The target is a bacterial dinitrogenase iron-molybdenum cofactor biosynthesis domain-containing protein.

Target sequence: MKVGVVLEDEKGLNGDVCAHFGQCKYFLIADIDNDKKKIININIVPNLAQHGGGGCVAVDEILKHNVTHVIAGGMGMGAQQKFLSAAVKVFGCSGKVQTALDNLMKDSLGGIDPCLDHGKGDECH

Starting nanobody, numbered sequentially: QVQLQESGGGLVQAGGSLRLSCAASGSLIKFMVVGWYRQAPGKEREQVAGINTDGDTYYADSVKGRFTISRDNDTVYLQMNSLKPEDTAVYYCAADFNGSVPEPDDYLYWGQGTQVTVSS

Predicted starting complex, target first:
Amino acid sequence: MKVGVVLEDEKGLNGDVCAHFGQCKYFLIADIDNDKKKIININIVPNLAQHGGGGCVAVDEILKHNVTHVIAGGMGMGAQQKFLSAAVKVFGCSGKVQTALDNLMKDSLGGIDPCLDHGKGDECH
Amino acid sequence: QVQLQESGGGLVQAGGSLRLSCAASGSLIKFMVVGWYRQAPGKEREQVAGINTDGDTYYADSVKGRFTISRDNDTVYLQMNSLKPEDTAVYYCAADFNGSVPEPDDYLYWGQGTQVTVSS
């Protein structure tokens, strides 16, 4: 599977998940071997929509990387609907990128929960 | 696909020092847990040192106080001081995006190895 994570900072896998999907400078794209439950590669790519257009334009940017899953701390309803239409699963998680990916691989994120943009951070559920 | 490259091996007299380096393609080493392994002829491969992304380290008892593992964003280093003839081996860098130190097993990526020879 191919997982897109919005990055809070420039630390990539060592950093934090971004709270605001459409406003972050970078995505981390992780290739995961689902049988081994291991990250086999990562790629850090710019969010070319960061200068305008908000979350819906950022969806178009991350979809160019053929993601099947997306993790963010928060996301507007329009962006969530675009991911749903693209058959991409969306997960809410705050905190460390590595922890979010580990929980996704263990199915600890409890399946799909698109309840991200509430004016507060989600607790990864 | 991640490619690992070791460097810094060679011939050294007993009591001398060498510094091994390990880098990953795409500058990915900074995101990886890394182990240094060695294998002498006729012996099993053994982990001598490890370092995670938080900087926590592991050392085998046979090298404690003589070897130091460290990292920067681009490279993981193994500083080998007070070298002994029994340190003669091929040294391998191994890396994985997932793992805790000490992890004795099956790193996903391995370098081709660098020879270290310590003469009497």
């Amino acid at each position: 599977m191919k997982v897109g994570v919005v990055l809070e900072d420039e630390k990539g896998l060592n950093g934090d998940v971004c709270a605001h999907f459409g406003q972050c400078k970078y995505f981390l794209i992780a290739d995961i071997d689902n049988d081994k439950k291991k990250i086999i590669n990562i790629n850090i790519v710019p969010n070319l929509a960061q200068h305008g257009g908000g979350g819906c334009v950022a969806v178009d940017e991350i979809l160019k990387h053929n993601v099947t899953h997306v993790i963010a701390g928060g996301m507007g309803m329009g962006a969530q609907q675009k991911f749903l239409s693209a058959a991409v699963k969306v997960f809410g998680c705050s905190g460390k990128v590595q922890t979010a990916l580990d929980n996704l691989m263990k199915d600890s994120l409890g399946g799909i929960d698109p309840c991200l943009d509430h004016g507060k951070g989600d607790e990864c559920h | 696909q991640v490619q690992l490259q070791e460097s810094g091996g060679g011939l050294v007299q007993a009591g001398g020092s060498l510094r091994l380096s390990c880098a990953a393609s795409g500058s990915l080493i900074k995101f990886m847990v890394v182990g240094w392994y060695r294998q002498a002829p006729g012996k099993e491969r053994e982990q001598v040192a490890g370092i995670n992304t938080d900087g926590d380290t592991y050392y085998a008892d046979s090298v404690k106080g003589r070897f130091t593992i460290s990292r920067d964003n681009d490279t993981v280093y193994l500083q080998m001081n007070s070298l002994k003839p029994e340190d003669t081996a091929v040294y391998y860098c191994a890396a994985d995006f997932n793992g805790s130190v000490p992890e004795p097993d099956d790193y996903l990526y391995w370098g081709q190895g660098t020879q270290v020879t310590v003469s009497s």

Every structure and binding verdict here comes from computation, not measurement.

## Design 1

The binder's Phe31, in CDR1, rests against the target's Gly12, Leu13, Asn14, Ile42 and Ile44, while its Tyr107, in CDR3, makes no lasting contact. True or false: F31Y/Y107F is predicted to outperform the starting nanobody.

True. Tyr31 keeps the same partners and Phe107 stays clear of the target, so the contacts do not explain the gain. This becomes the template, the best design so far, on which new mutations are made.

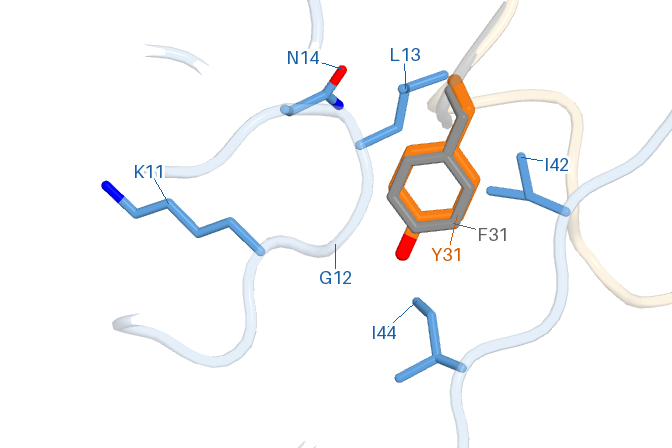
F31Y beside target residues 11–14, Ile42 and Ile44, with the old side chain gray, the new one orange and the target blue. The close-ups each come from a single predicted structure, whose polar contacts are dashed; some don't hold up in repeat predictions, and the text doesn't count them.

## Design 2

In CDR3, Phe97 covers the target's Leu13 and strand residues Ile39 to Ile42, while Gly99 grazes its Ile39, Gln98, Asp102 and Met105. Does F97S/G99L strengthen predicted binding?

No, it weakens greatly, and no reliable pose emerges. Serine probably leaves a largely hydrophobic patch uncovered, though Leu99 may contribute.

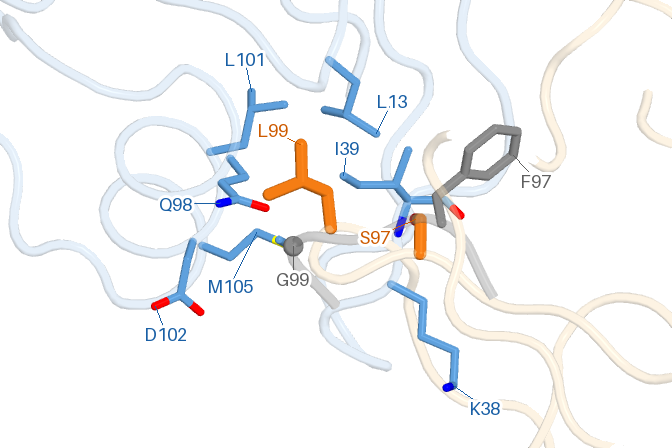
F97S/G99L laid onto the template's pose near target Leu13, Ile39 and Gln98.

## Design 3

Tyr31 bridges the target's Gly12–Asn14 loop and its Ile42 and Ile44; Gly99 has only glancing contacts. After Y31W/G99N, how well should the binder bind?

Probably far less well. Trp31 keeps those partners and adds target Lys11, while Asn99 only brushes target Gln98. Reaching further is no guarantee of a gain, and the contacts leave the cause unclear.

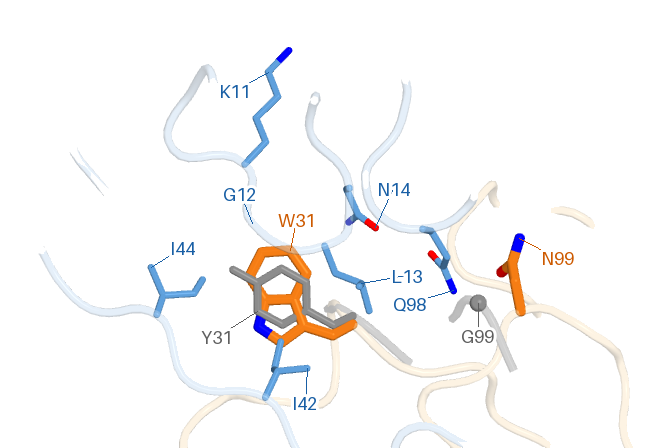
Y31W/G99N with target residues 11–14, Ile42, Ile44 and Gln98.

## Design 4

In CDR3, Asn98 hydrogen-bonds to the target's helical Gln98, and Pro102 has no stable partner. True or false: N98Y/P102V is predicted to beat the template.

False, it falls far behind and cannot be placed with confidence. Tyrosine may be too bulky here, or losing proline may loosen the loop.

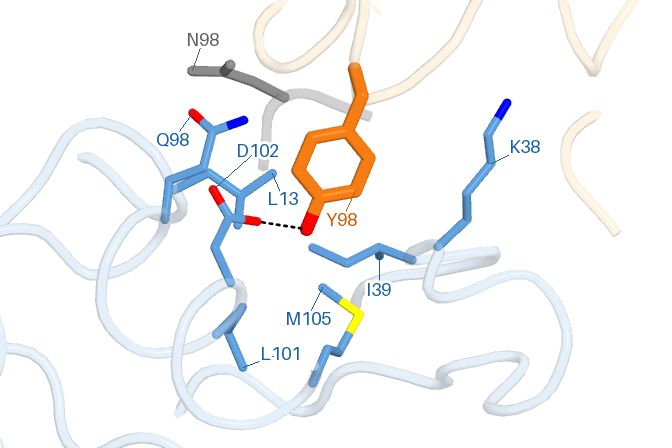
N98Y near target Lys38, Ile39 and Gln98.

## Design 5

Tyr31 lies across the target's loop and strand. Ser100, in CDR3, touches target Lys38 and hydrogen-bonds to the Ile39 backbone. Does Y31L/S100K improve predicted binding?

No, it drops sharply, with no dependable pose. Leucine lacks the ring's broad face, and the new lysine may be repelled by target Lys38.

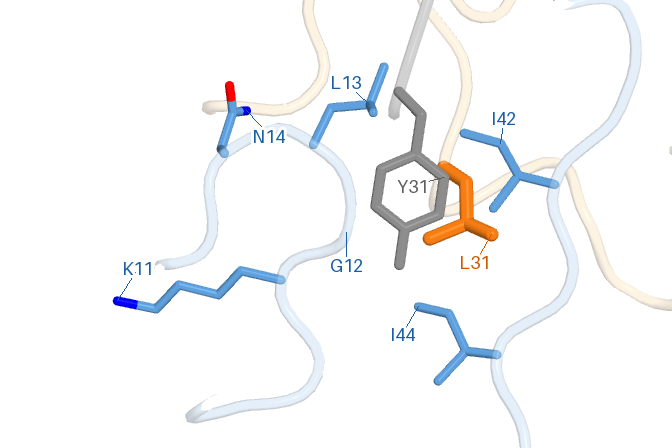
Y31L with target residues 11–14, Ile42 and Ile44.

## Design 6

Leu28, in CDR1, leans on target Ile42, while Val101, in CDR3, skims target Lys37, Lys38 and Asp102. After L28R/V101P, what binding should we expect?

Probably weaker than before. Arg28 hydrogen-bonds to target Asn41, Asn43 and the Ile42 backbone, but Pro101 holds no contact, and binder Lys30 loses its backbone bond to target Asn14. The new bonds may not repay the lost contacts.

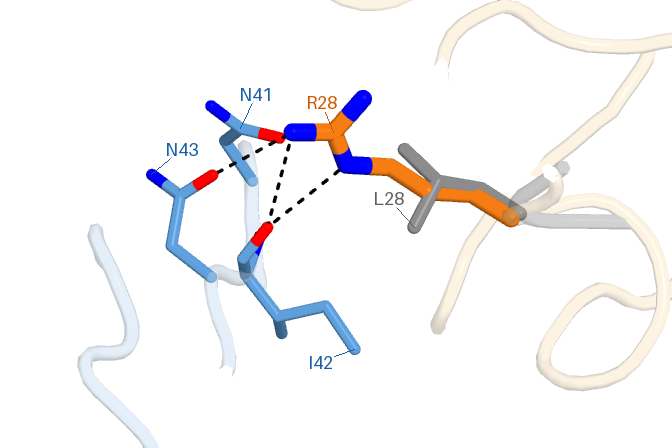
L28R beside target Asn41, Ile42 and Asn43.

## Design 7

Again Tyr31 covers target Leu13 and its neighbours, and Gly99 sits lightly by the helix. True or false: Y31D/G99S is predicted to outperform the template.

False, it does far worse, and its pose is uncertain. A charged aspartate is plausibly costly against leucine and isoleucine, although Ser99 is not tested alone.

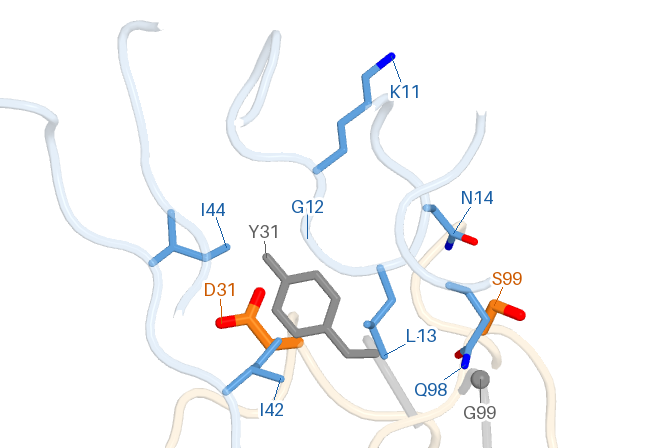
Y31D/G99S with target residues 11–14, Ile42, Ile44 and Gln98.

## Design 8

Take the same pair, Tyr31 on the target's loop and strand and Gly99 near its Gln98. Does Y31N/G99H bring stronger predicted binding?

No, it weakens. Asn31 bonds to the target's Leu13 backbone and touches Ile42, His99 meets target Gln98, and binder Thr53 gains a hydrogen bond to target Asn14. These may only partly replace the ring's coverage.

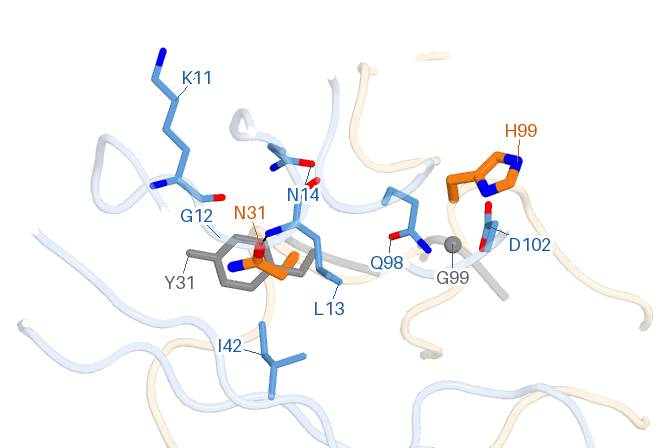
Y31N/G99H near target Leu13, Asn14, Ile42 and Gln98.

## Design 9

Phe97 lies on target Leu13 and Ile39 to Ile42, while Ser100 holds the target's Ile39 backbone. After F97R/S100Y, how should the binder fare?

Probably far worse, as no convincing pose is found. Arginine brings charge to a greasy patch, and tyrosine may crowd the strand.

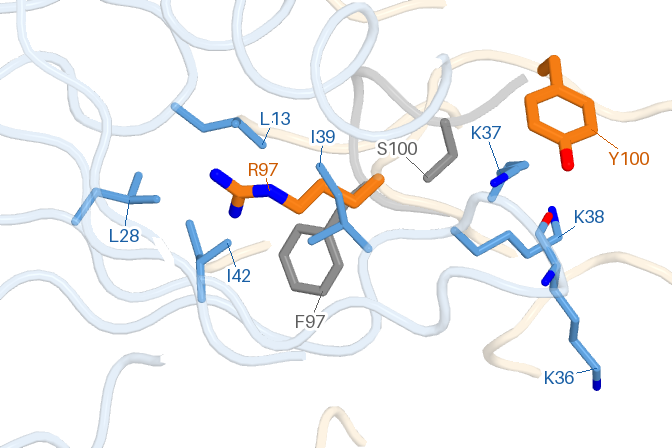
F97R/S100Y laid onto the template's pose near target Leu13, Lys38, Ile39 and Ile42.

## Design 10

Asp96, in CDR3, forms a salt bridge with target Lys38, next to Phe97 on its hydrophobic patch. True or false: D96E/F97N is predicted to bind better than the template.

False, it does much worse and lacks a trustworthy pose. Glutamate keeps the charge, so the missing ring is the likelier cause, though the extra length could matter.

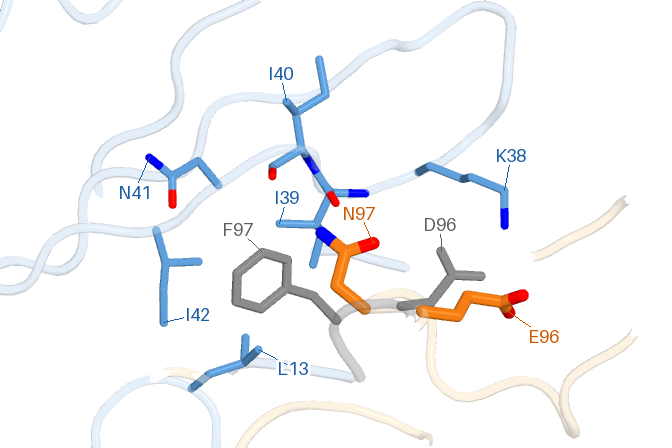
D96E/F97N laid onto the template's pose near target Leu13 and Lys38 to Ile42.

## Design 11

Leu28 contacts target Ile42, and Thr53, in CDR2, just reaches target Asn14. Does L28I/T53N tighten predicted binding?

No, it weakens. Ile28 leaves Ile42 and only grazes target Asn41, while Asn53 remains marginal. Side-chain shape seems to matter at 28, since isoleucine is just as greasy but branches earlier.

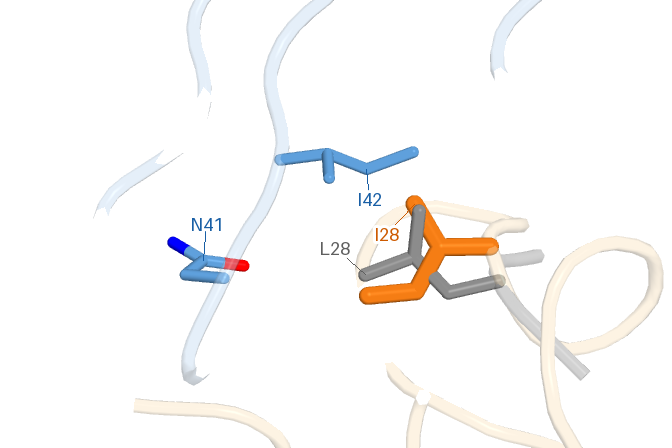
L28I beside target Asn41 and Ile42.

## Design 12

In CDR3, Pro104 has no steady partner, and Tyr109 hydrogen-bonds to the target's Ile40 backbone. After P104R/Y109F, how well should the binder bind?

Probably better than before, making this the new template. Phe109 trades the hydrogen bond for nonpolar contact with Ile40, which may explain the gain. Arg104 sits near the like-charged target Lys38, hardly an obvious help, but the two effects cannot be separated.

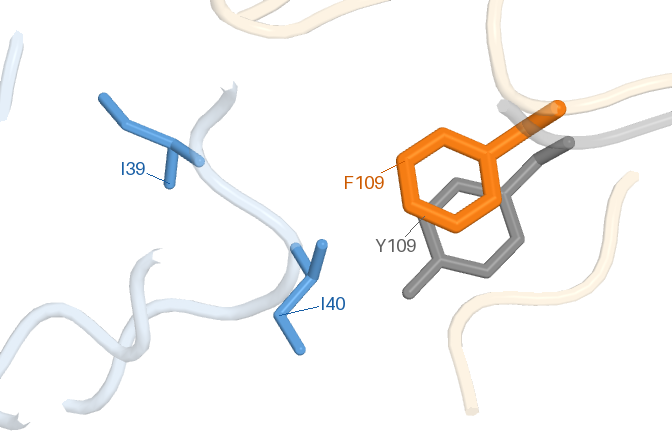
Y109F beside target Ile39 and Ile40.

## Design 13

Lys30, in CDR1, makes a backbone hydrogen bond with target Asn14, and Tyr31 spans the loop and strand. True or false: K30N/Y31Q is predicted to outperform the template.

False, they roughly tie, and the template stays. Asn30 keeps the backbone bond. Gln31 bonds to the backbone of target Lys11 and Leu13 and touches Ile42. Binder Thr53 and Asn98 also engage target Asn14 and Ile39, respectively. Together these may compensate for the ring.

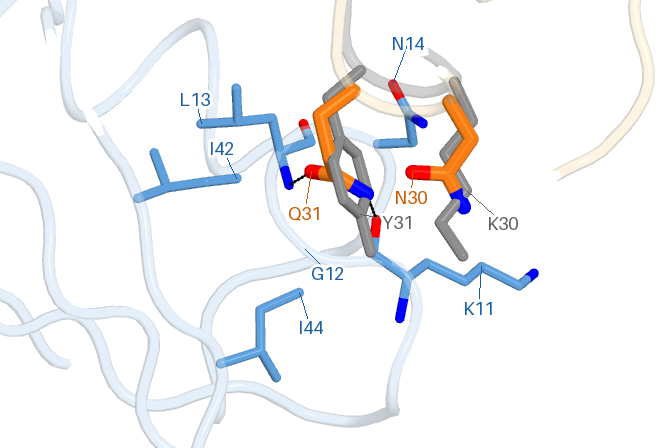
K30N/Y31Q with target residues 11–14, Ile42 and Ile44.

## Design 14

Tyr31 still covers target Leu13 and its neighbours, and Leu108, in CDR3, touches target Lys38 and Ile40. Does Y31Q/L108W strengthen predicted binding?

No, it weakens. Gln31 bonds to the Leu13 backbone and touches Ile42, Thr53 engages target Asn14, and Trp108 extends its reach to target Lys36. Tryptophan may fit poorly, or Gln31 may fare better beside Asn30.

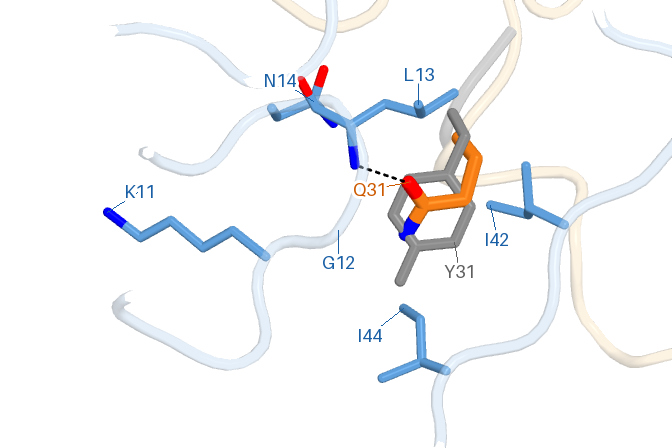
Y31Q with target residues 11–14, Ile42 and Ile44.

## Design 15

In the current template, neither Gly99 nor Ser100 keeps a steady hold on the target. After G99Q/S100G, what binding should we expect?

Probably better than before, so both mutations are kept. Gln99 rests against target Gln98, while Gly100 makes no lasting contact. His99 also reached Gln98 in a weaker design, so that contact is no assurance of a gain; glycine may help the loop settle.

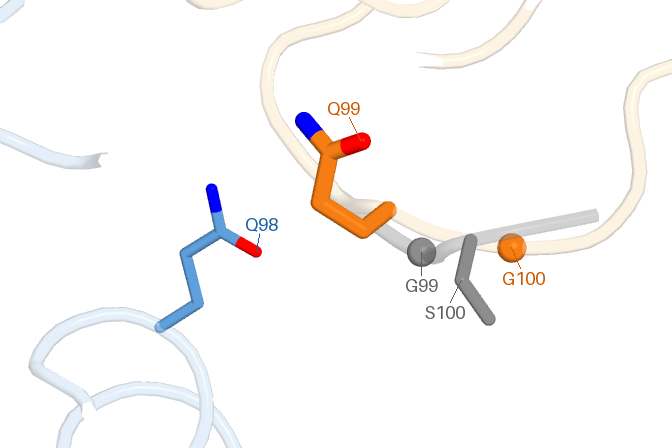
G99Q/S100G beside target Gln98.

## What this target wants

The best design carries F31Y/G99Q/S100G/P104R/Y107F/Y109F and is predicted to bind far better than the start, with a confidently modelled interface.

Its sequence: QVQLQESGGGLVQAGGSLRLSCAASGSLIKYMVVGWYRQAPGKEREQVAGINTDGDTYYADSVKGRFTISRDNDTVYLQMNSLKPEDTAVYYCAADFNQGVPERDDFLFWGQGTQVTVSS

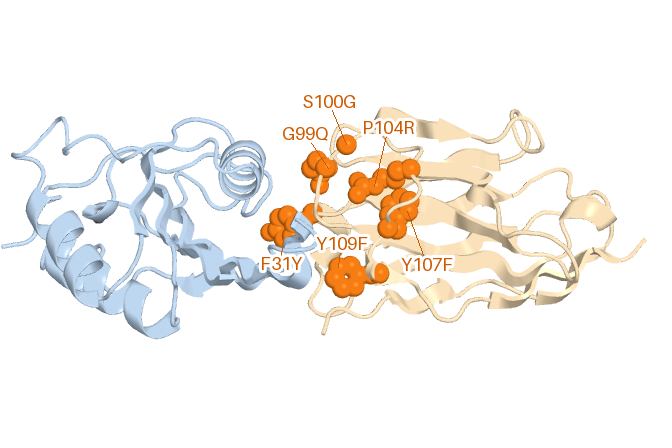
The final complex, target pale blue and binder pale orange, with side chains that differ from the start as orange spheres.

The predictions favor hydrophobic cover for the target's Leu13 and its Ile39–Ile44 strand: binder Phe97 across Leu13 and the strand, Leu28 on Ile42, and Leu108 and Phe109 on Ile40. Position 31 suits tyrosine, although glutamine with Asn30 holds level.

Polar contacts complete the modelled interface. Binder Asp96 and Asp106 form salt bridges with target Lys38, Asn98 bonds to the backbone of target Lys37 and Ile39, and position 30 holds target Asn14 through its backbone. Gln99, followed by Gly100, reaches the target's helix.

The predictions disfavor polar or charged replacements for Phe97, arginine or isoleucine at 28, and aspartate, asparagine, leucine or tryptophan at 31. They also disfavor tyrosine at 98, lysine or tyrosine at 100, and tryptophan at 108. Every mutation is tested with a partner, so these preferences remain inferences.